# Mutating a nanobody against an HxlR-type helix-turn-helix protein

The target was an HTH hxlR-type domain-containing protein from Candidatus Marsarchaeota group 2: MQSTSKVCPIVATIHRIGSEWKLIIIRYLMDRPLRFNQLLRLSGADSKTLSRVLRQLEDEGLVRREVISTRPFAVEYSLTEQAQELRPVIEEMRRWGEKWIDLEAEARELAGVIDDA

The starting binder was a 120-residue nanobody (VHH): QVQLQESGGGLVQAGGSLRLSCAASGSVDLILSAGWYRQAPGKQRELVAHSKIGRLPYYADSVKGRFTISRDNAKNTVYLQMNSLKPEDTAVYYCNAQIDLSDDSVGNYWGQGTQVTVSS

This is the structural model for those sequences.
Amino acid sequence: MQSTSKVCPIVATIHRIGSEWKLIIIRYLMDRPLRFNQLLRLSGADSKTLSRVLRQLEDEGLVRREVISTRPFAVEYSLTEQAQELRPVIEEMRRWGEKWIDLEAEARELAGVIDDA
Amino acid sequence: QVQLQESGGGLVQAGGSLRLSCAASGSVDLILSAGWYRQAPGKQRELVAHSKIGRLPYYADSVKGRFTISRDNAKNTVYLQMNSLKPEDTAVYYCNAQIDLSDDSVGNYWGQGTQVTVSS
């Protein structure tokens, strides 16, 4: 109780969403709900990694999983209302990165190994 | 079935600008990636610009700084803004897109092309 009242909110936010994969998936879902295979194709993650991250985001109340069809079976993932409130945070991260980071140099260092979300 | 339709080509003087559009119609759910290619008479088709969701766009060296690829996902349309046009940019411009269809399958599609002619 007492120790949690002294936790920096920025640090607490990083603890919850501060993994590269979580942020990548959250960003893709900002625009619309997506199916699992769409997230695989966009993110470049393998199926095991994507399943794990989506489960974590679901457990944290940031992503909702919905069955949208049973014939054929189809599932969509979407951001919860709480997670949608991260939009200004994600947008400001993008704006700052575009201003201060040499994104072309960063892309060359990340090419071929790391998904490019 | 998906169809890609280019538009916005034409005749323009050197130094001018054109904006090409590539509209996807049919059972389109999401354009995963799209590119602009060009082919001048007697030459091979070459990649000019390429966009994939979530990645920095690619540009051929010959157009970098002058051309900008962009997209409007709500309209299923990809654009190529071409500024500071040179006679060497004269070609038929083709749109290519990798598209996630409504049935969760993926297809690769080409448009019919639009002529761009840059006069000196």

The site on the target combined a basic, polar patch (R32, R35, N37, Q38 and R41) with a more hydrophobic helical surface around Y28, L42 and L103. The binder initially met the first with D29 from CDR1 and D100 and D104 from CDR3, and the second with nonpolar side chains from CDR1 and CDR2.

Residues are numbered sequentially along each chain, without an antibody scheme, and all mutations were in the binder. Every structure and outcome here was computed, and none was confirmed by experiment. Each candidate was compared with the best design up to that point, called the working design.

## G54L and L56I

In CDR2, G54 only grazed the target, while L56 rested on target L103. With G54L and L56I in place, the binder was predicted to outperform the starting design.

L54 packed against target R27 and Y28, and I56 reached target E98 and A107 as well as L103. Fuller packing probably explained the gain, although neither mutation was tested alone. Both were carried forward.

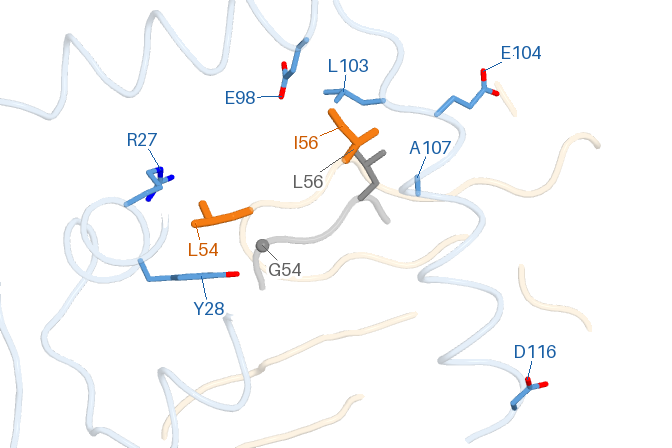
G54L and L56I near target R27, Y28, E98, L103 and A107, with old side chains gray, new ones orange and target residues blue. Only one of the repeated predictions is pictured each time, with dashes for its possible hydrogen bonds; the description keeps to bonds found in a majority of the models.

## I53L

I53 of CDR2 lay against target Y28 and L42. Once it became leucine, binding was expected to be better.

L53 stayed on target L42 and formed a backbone hydrogen bond with Y28. Binder K52 also settled onto target L42, and binder R55 hydrogen-bonded to target Y28. Moving the side-chain branch away from the backbone may have let the loop seat more closely. I53L joined the working design.

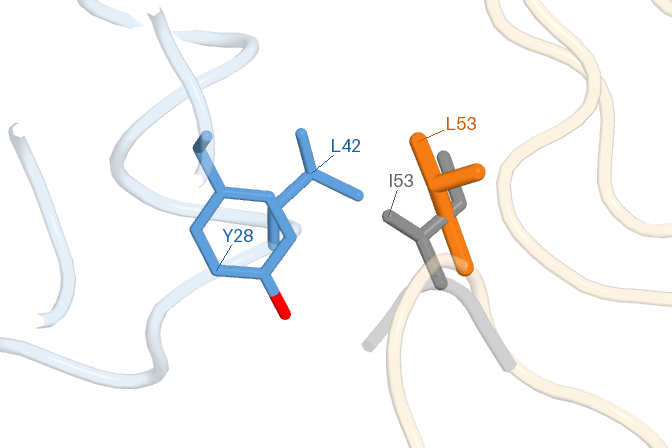
I53L beside target Y28 and L42.

## K52D and Y58W

This candidate altered two CDR2 residues: K52, which touched target L42, and Y58, which lay along target A107, R108 and A111. In silico, its affinity declined relative to the working design.

Neither new side chain held a steady contact, and the binder shifted, losing the hydrogen bonds to target Y28. A short carboxylate may have suited the nonpolar surface poorly, or tryptophan may have been too bulky. Both were dropped.

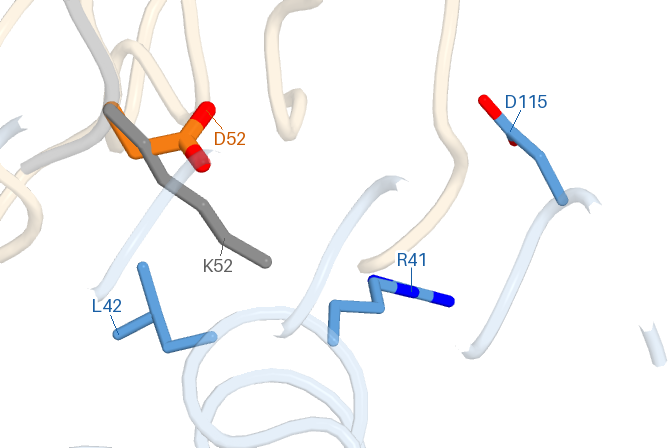
K52D with target R41, L42 and D115.

## D29N

D29 of CDR1 formed salt bridges with target R32 and R35, a backbone hydrogen bond with R32 and a hydrogen bond with Q38. Next to the working design, the D29N variant was predicted to bind far worse.

No reliable binding arrangement emerged. Asparagine replaces a charged oxygen with a hydrogen-bond donor, which may have fitted badly against the arginines. D29 stayed.

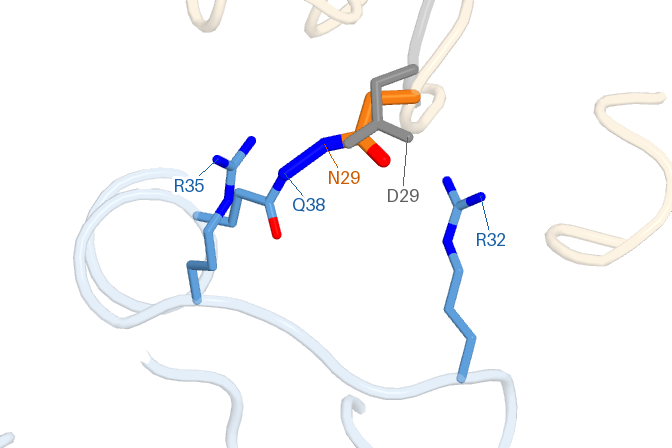
D29N with target R32, R35 and Q38.

## Y58N

Y58, the CDR2 ring lying on target A107, R108 and A111, was next changed alone. With Y58N in place, the binder roughly matched the working design in predicted affinity.

N58 made no lasting contact and the binder moved, but its R55 gained hydrogen bonds to the target backbone at L42 and S43. These may have offset the lost packing. The mutation was not adopted.

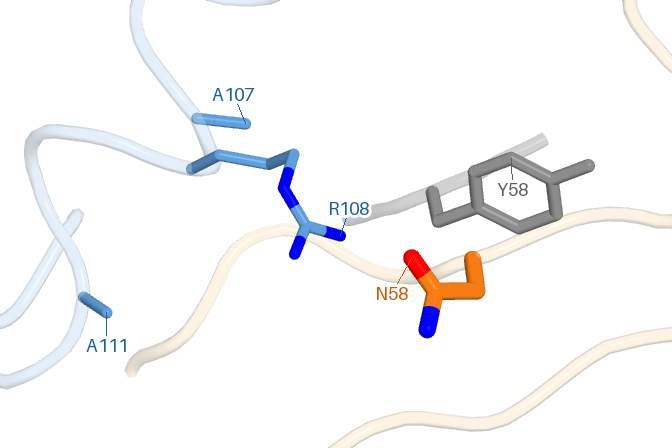
Y58N beside target A107, R108 and A111.

## D29R

This mutation reversed the charge of the CDR1 aspartate paired with target R32 and R35. With D29R made, binding was expected to be far poorer.

The binder could not be placed with confidence. A long, positive side chain would plausibly repel and crowd the two arginines, and the working design kept its aspartate.

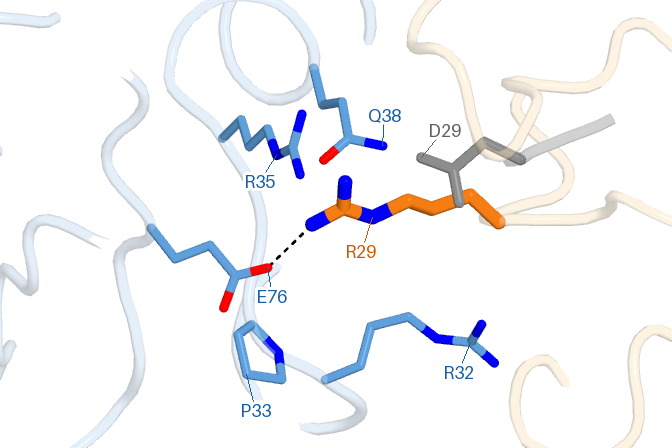
D29R near target R32, R35, Q38 and E76.

## D104G

D104 of CDR3 formed salt bridges with target R35 and R41, a hydrogen bond with N37 and a backbone hydrogen bond with R41. The computed affinity of the D104G variant fell far below that of the working design.

Glycine merely brushed target R41. The binder shifted, and CDR2 lost contacts with target Y28, L42 and L110, suggesting that this aspartate helped orient the whole nanobody. D104 was retained.

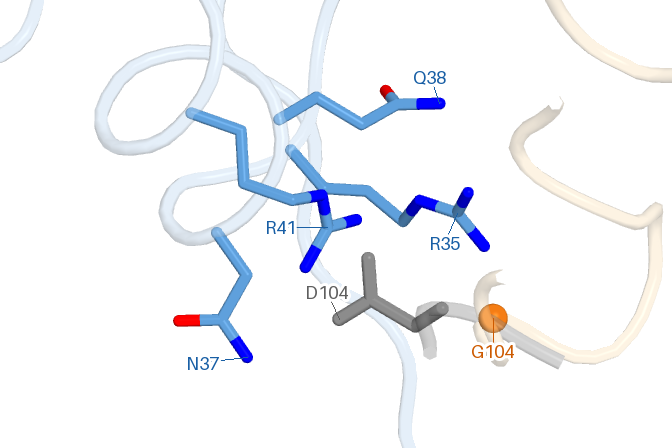
D104G with target R35, N37, Q38 and R41.

## V106P

V106 of CDR3 leaned on target R41. Next to the working design, the V106P variant was modelled as binding about equally well.

Proline packed on the same arginine, so its ring apparently supplied a comparable nonpolar surface. The working design was unchanged.

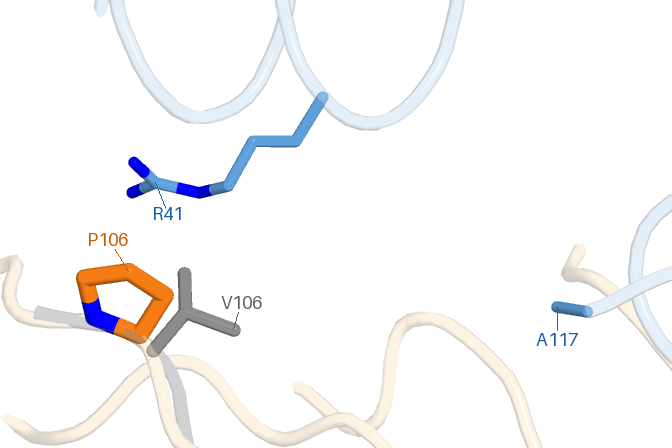
V106P near target R41 and A117.

## D29E, L30P, S33F and Q98K

In CDR1, D29 bridged target R32 and R35, L30 lightly touched the surface around target L34, and S33 had no steady partner. Q98 of CDR3 grazed target A117. With all four mutations in place, the binder was predicted to underperform the working design by a wide margin.

No trustworthy complex was obtained. A longer acid, a backbone-restricting proline or a bulky phenylalanine could each have disturbed CDR1, but the cause could not be isolated. None was kept.

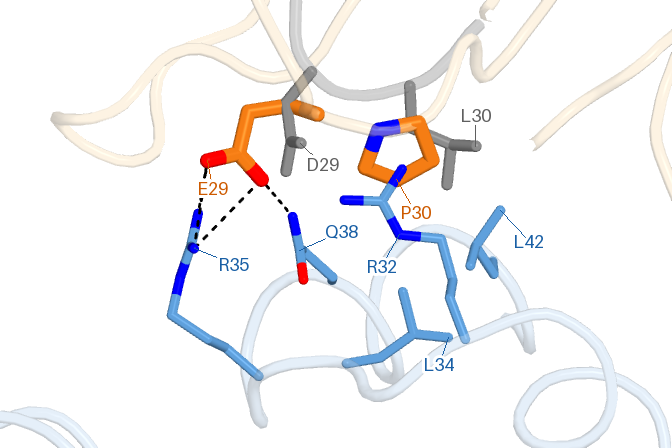
D29E and L30P with target R32, L34, R35, Q38 and L42.

## K52S, L54A, R55E and G107S

In CDR2, K52 touched target L42, and L54 covered target R27 and Y28. Binder R55 engaged target Y28 and L110 and formed a salt bridge with E106, while G107 of CDR3 had no stable contact. After these four mutations, binding was expected to be much poorer.

The binder's position became uncertain. Shorter side chains may have removed packing, and an acid at position 55 may have repelled target E106. The candidate was discarded.

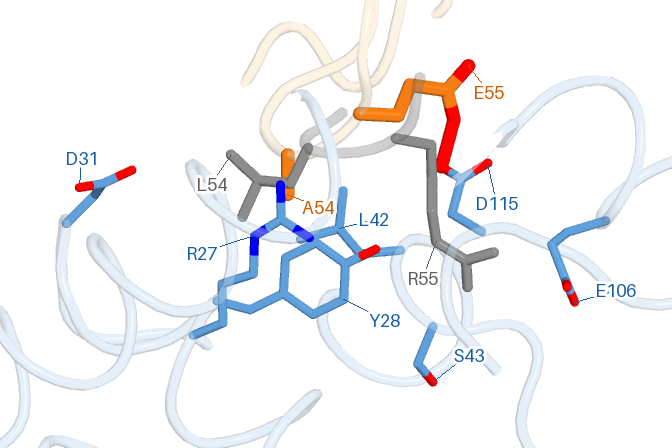
L54A and R55E near target R27, Y28, L42 and E106.

## V28I, Q98K, L101Y and D104G

V28 of CDR1 made no steady contact. In CDR3, Q98 and L101 skimmed target A117 and R35, respectively, and D104 held target R35, N37 and R41. In silico, this candidate's affinity declined sharply relative to the working design.

No dependable pose was found. D104G had been very damaging alone and could have accounted for the result, so little was learned about its companions. All four were set aside.

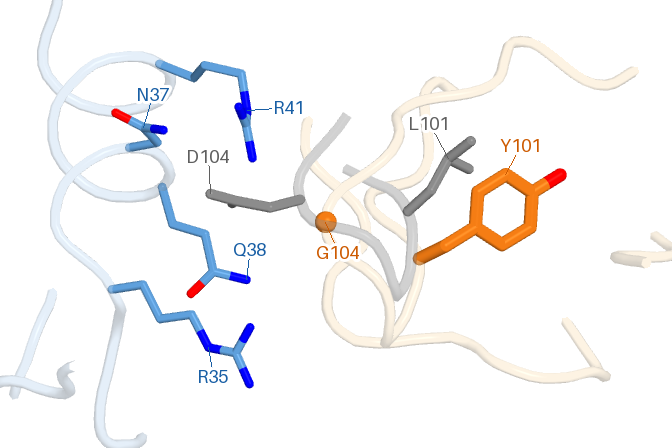
L101Y and D104G with target R35, N37, Q38 and R41.

## Q98D, D100E, D104G and N108D

Within CDR3, Q98 and N108 grazed the target's C-terminus, D100 packed on target Q38 and paired with R41, and D104 bridged target R35 and R41. Next to the working design, this variant was predicted to bind far worse.

E100 formed salt bridges with both arginines, but G104 made only faint contact, D98 and D108 found no steady partners, and the binder shifted. Extra negative charge nearby apparently could not replace D104. The mutations were rejected.

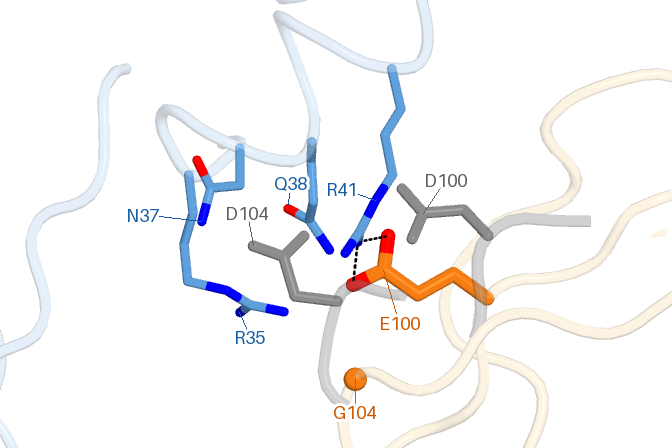
D100E and D104G with target R35, N37, Q38 and R41.

## L54I, R55M, S102L and V106A

In CDR2, L54 lay on target R27 and Y28, and R55 contacted target Y28, E106 and L110. In CDR3, S102 had no regular partner and V106 touched target R41. With these mutations in place, the binder outperformed the working design in predicted affinity.

I54 and A106 preserved their predecessors' contacts, and L102 brushed target R35. M55 stayed on target L110 but gave up arginine's hydrogen bond and salt bridge, and binder L53 lost its backbone hydrogen bond to target Y28. The contacts did not readily explain the gain, although methionine may have suited the nonpolar L110 better. All four entered the working design.

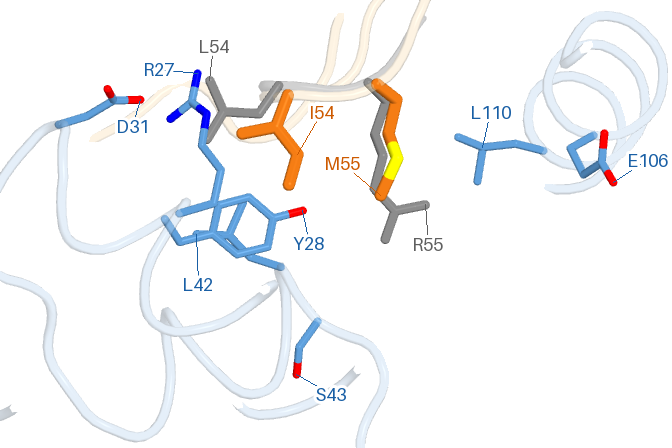
L54I and R55M near target R27, Y28, E106 and L110.

## L30K and K52D

L30 of CDR1 lay loosely against target R32, L34, Q38 and L42, and K52 of CDR2 now only skimmed target Y28, R41, L42 and L110. With L30K and K52D made, binding was expected to be far poorer.

The complex could not be modelled confidently. Lysine near target R32 may have been repelled, and K52D had already appeared in a weaker candidate, so either could have contributed. Neither was kept.

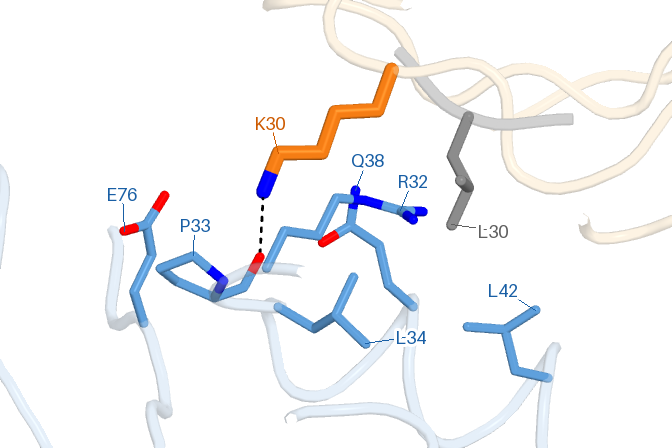
L30K near target R32, L34, Q38 and L42.

## D29S, L32V, D100S and A106G

In CDR1, D29 paired with target R32 and R35, and L32 packed on target R41 and L42. In CDR3, D100 and A106 both contacted target R41. In silico, this candidate's affinity was about on par with the working design.

S29 hydrogen-bonded to target R32 and Q38, and S100 to target Q38 and R41. V32 kept its packing while G106 barely reached the target, and D104 lost its salt bridge to target R41. The serine hydrogen bonds, together with closer packing by binder L30, may have compensated for the missing salt bridges. Charge at position 29 thus seemed dispensable in this combination, but the working design was left as it was.

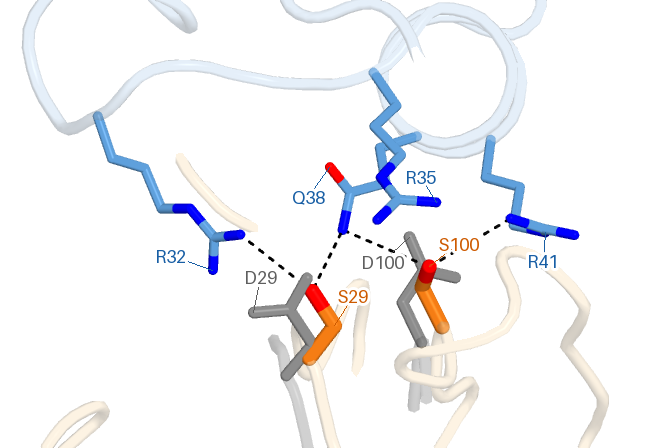
D29S and D100S with target R32, R35, Q38 and R41.

## I54R and D104E

I54 of CDR2 rested on target R27 and Y28, while D104 of CDR3 engaged target R35, N37 and R41. Next to the working design, the double variant was predicted to bind far worse.

R54 kept the packing and gained a salt bridge with target D31, but came close to the like charge of target R87. E104 still paired with target R35, yet lost the contacts with N37 and the salt bridge with R41. Repulsion, an overlong acid or both may have been responsible. The pair was discarded.

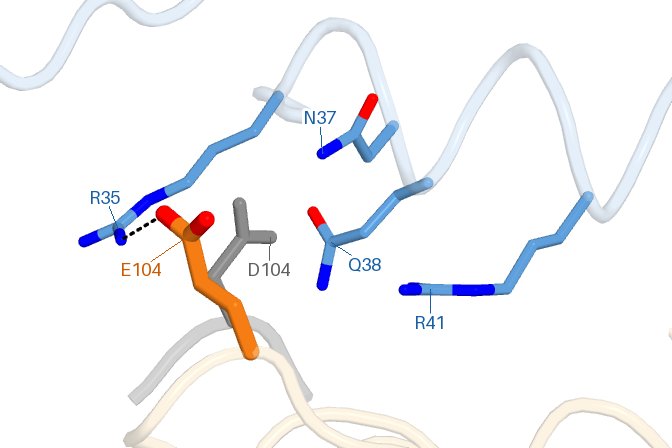
D104E with target R35, N37, Q38 and R41.

## M55R, D104G, A106V and N108E

M55 of CDR2 lay on target L110. In CDR3, D104 bridged target R35 and R41, A106 touched target R41, and N108 grazed target A117. With these mutations in place, the binder was predicted to fall far short of the working design.

R55 and E108 held no steady contacts, G104 and V106 scarcely reached target R41, and the binder moved. Losing D104 was again the likeliest cause, given its effect alone. Nothing was carried forward.

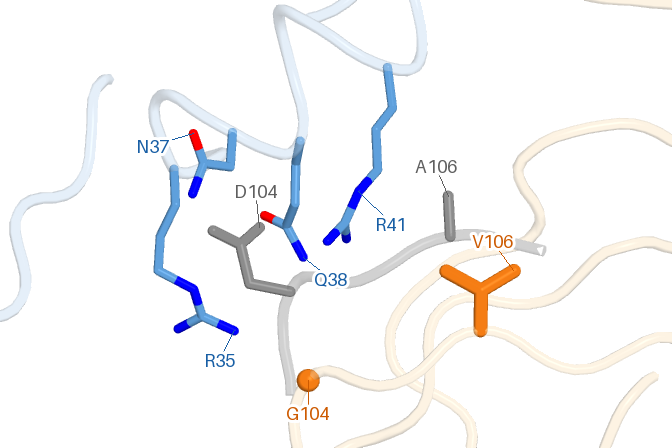
D104G and A106V with target R35, N37, Q38 and R41.

## L30V

L30 of CDR1 made only glancing contact with target R32, L34, Q38 and L42. Once it was shortened to valine, binding was expected to be poorer.

V30 no longer reached target L42, and binder L101 lost its backbone hydrogen bond to target R35, although binder L53 gained contacts with target Y28. These mixed changes gave no clear explanation; a shorter, β-branched residue may have altered how CDR1 sat. L30 was retained.

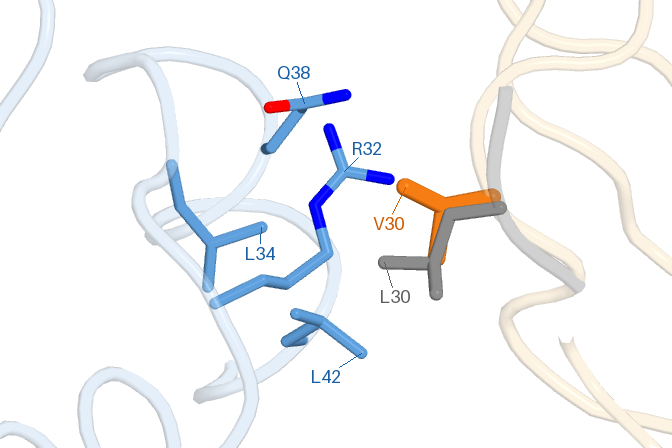
L30V near target R32, L34, Q38 and L42.

## The design with I53L, G54I, R55M, L56I, S102L and V106A

The best design overall combined these six changes from the start: QVQLQESGGGLVQAGGSLRLSCAASGSVDLILSAGWYRQAPGKQRELVAHSKLIMIPYYADSVKGRFTISRDNAKNTVYLQMNSLKPEDTAVYYCNAQIDLLDDSAGNYWGQGTQVTVSS

It was predicted to bind far better than the starting nanobody, with moderate confidence in the modelled interface.

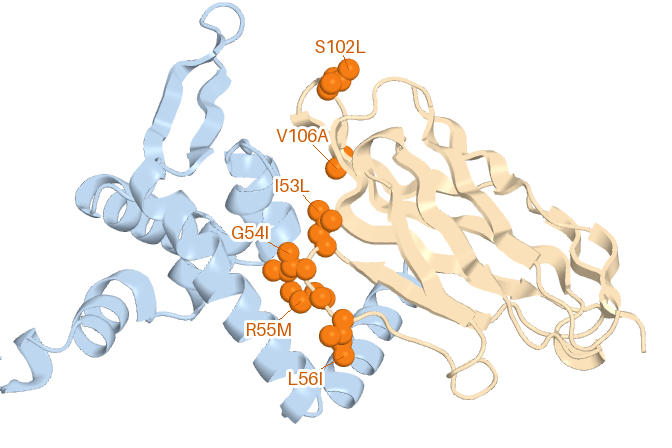
The whole final complex, with the target pale blue, the binder pale orange and the side chains that differ from the start as orange spheres.

## What this target wants from a binder

At the basic patch, the predictions favored aspartate at binder position 104, set against target R35, N37 and R41. Every candidate that replaced it fared far worse. Aspartates also suited binder positions 29 and 100, although small, hydrogen-bonding serines were tolerated there in one combination.

In CDR2, the predictions favored nonpolar side chains: L53 on target L42, leucine or isoleucine at 54 on target R27 and Y28, M55 on target L110, and I56 on target E98, L103 and A107. Only L53 was shown to help on its own. Binder position 106 accepted valine, proline or alanine, and Y58 could give way to asparagine at little predicted cost.

The predictions argued against asparagine or arginine at binder position 29, valine at 30 and glycine at 104. Less directly, because they were tried only alongside other mutations, they also disfavored aspartate at 52, arginine at 54 and the longer glutamate at 29 or 104. Overall, they favored short, well-placed side chains at the target's arginines and close hydrophobic packing beside them.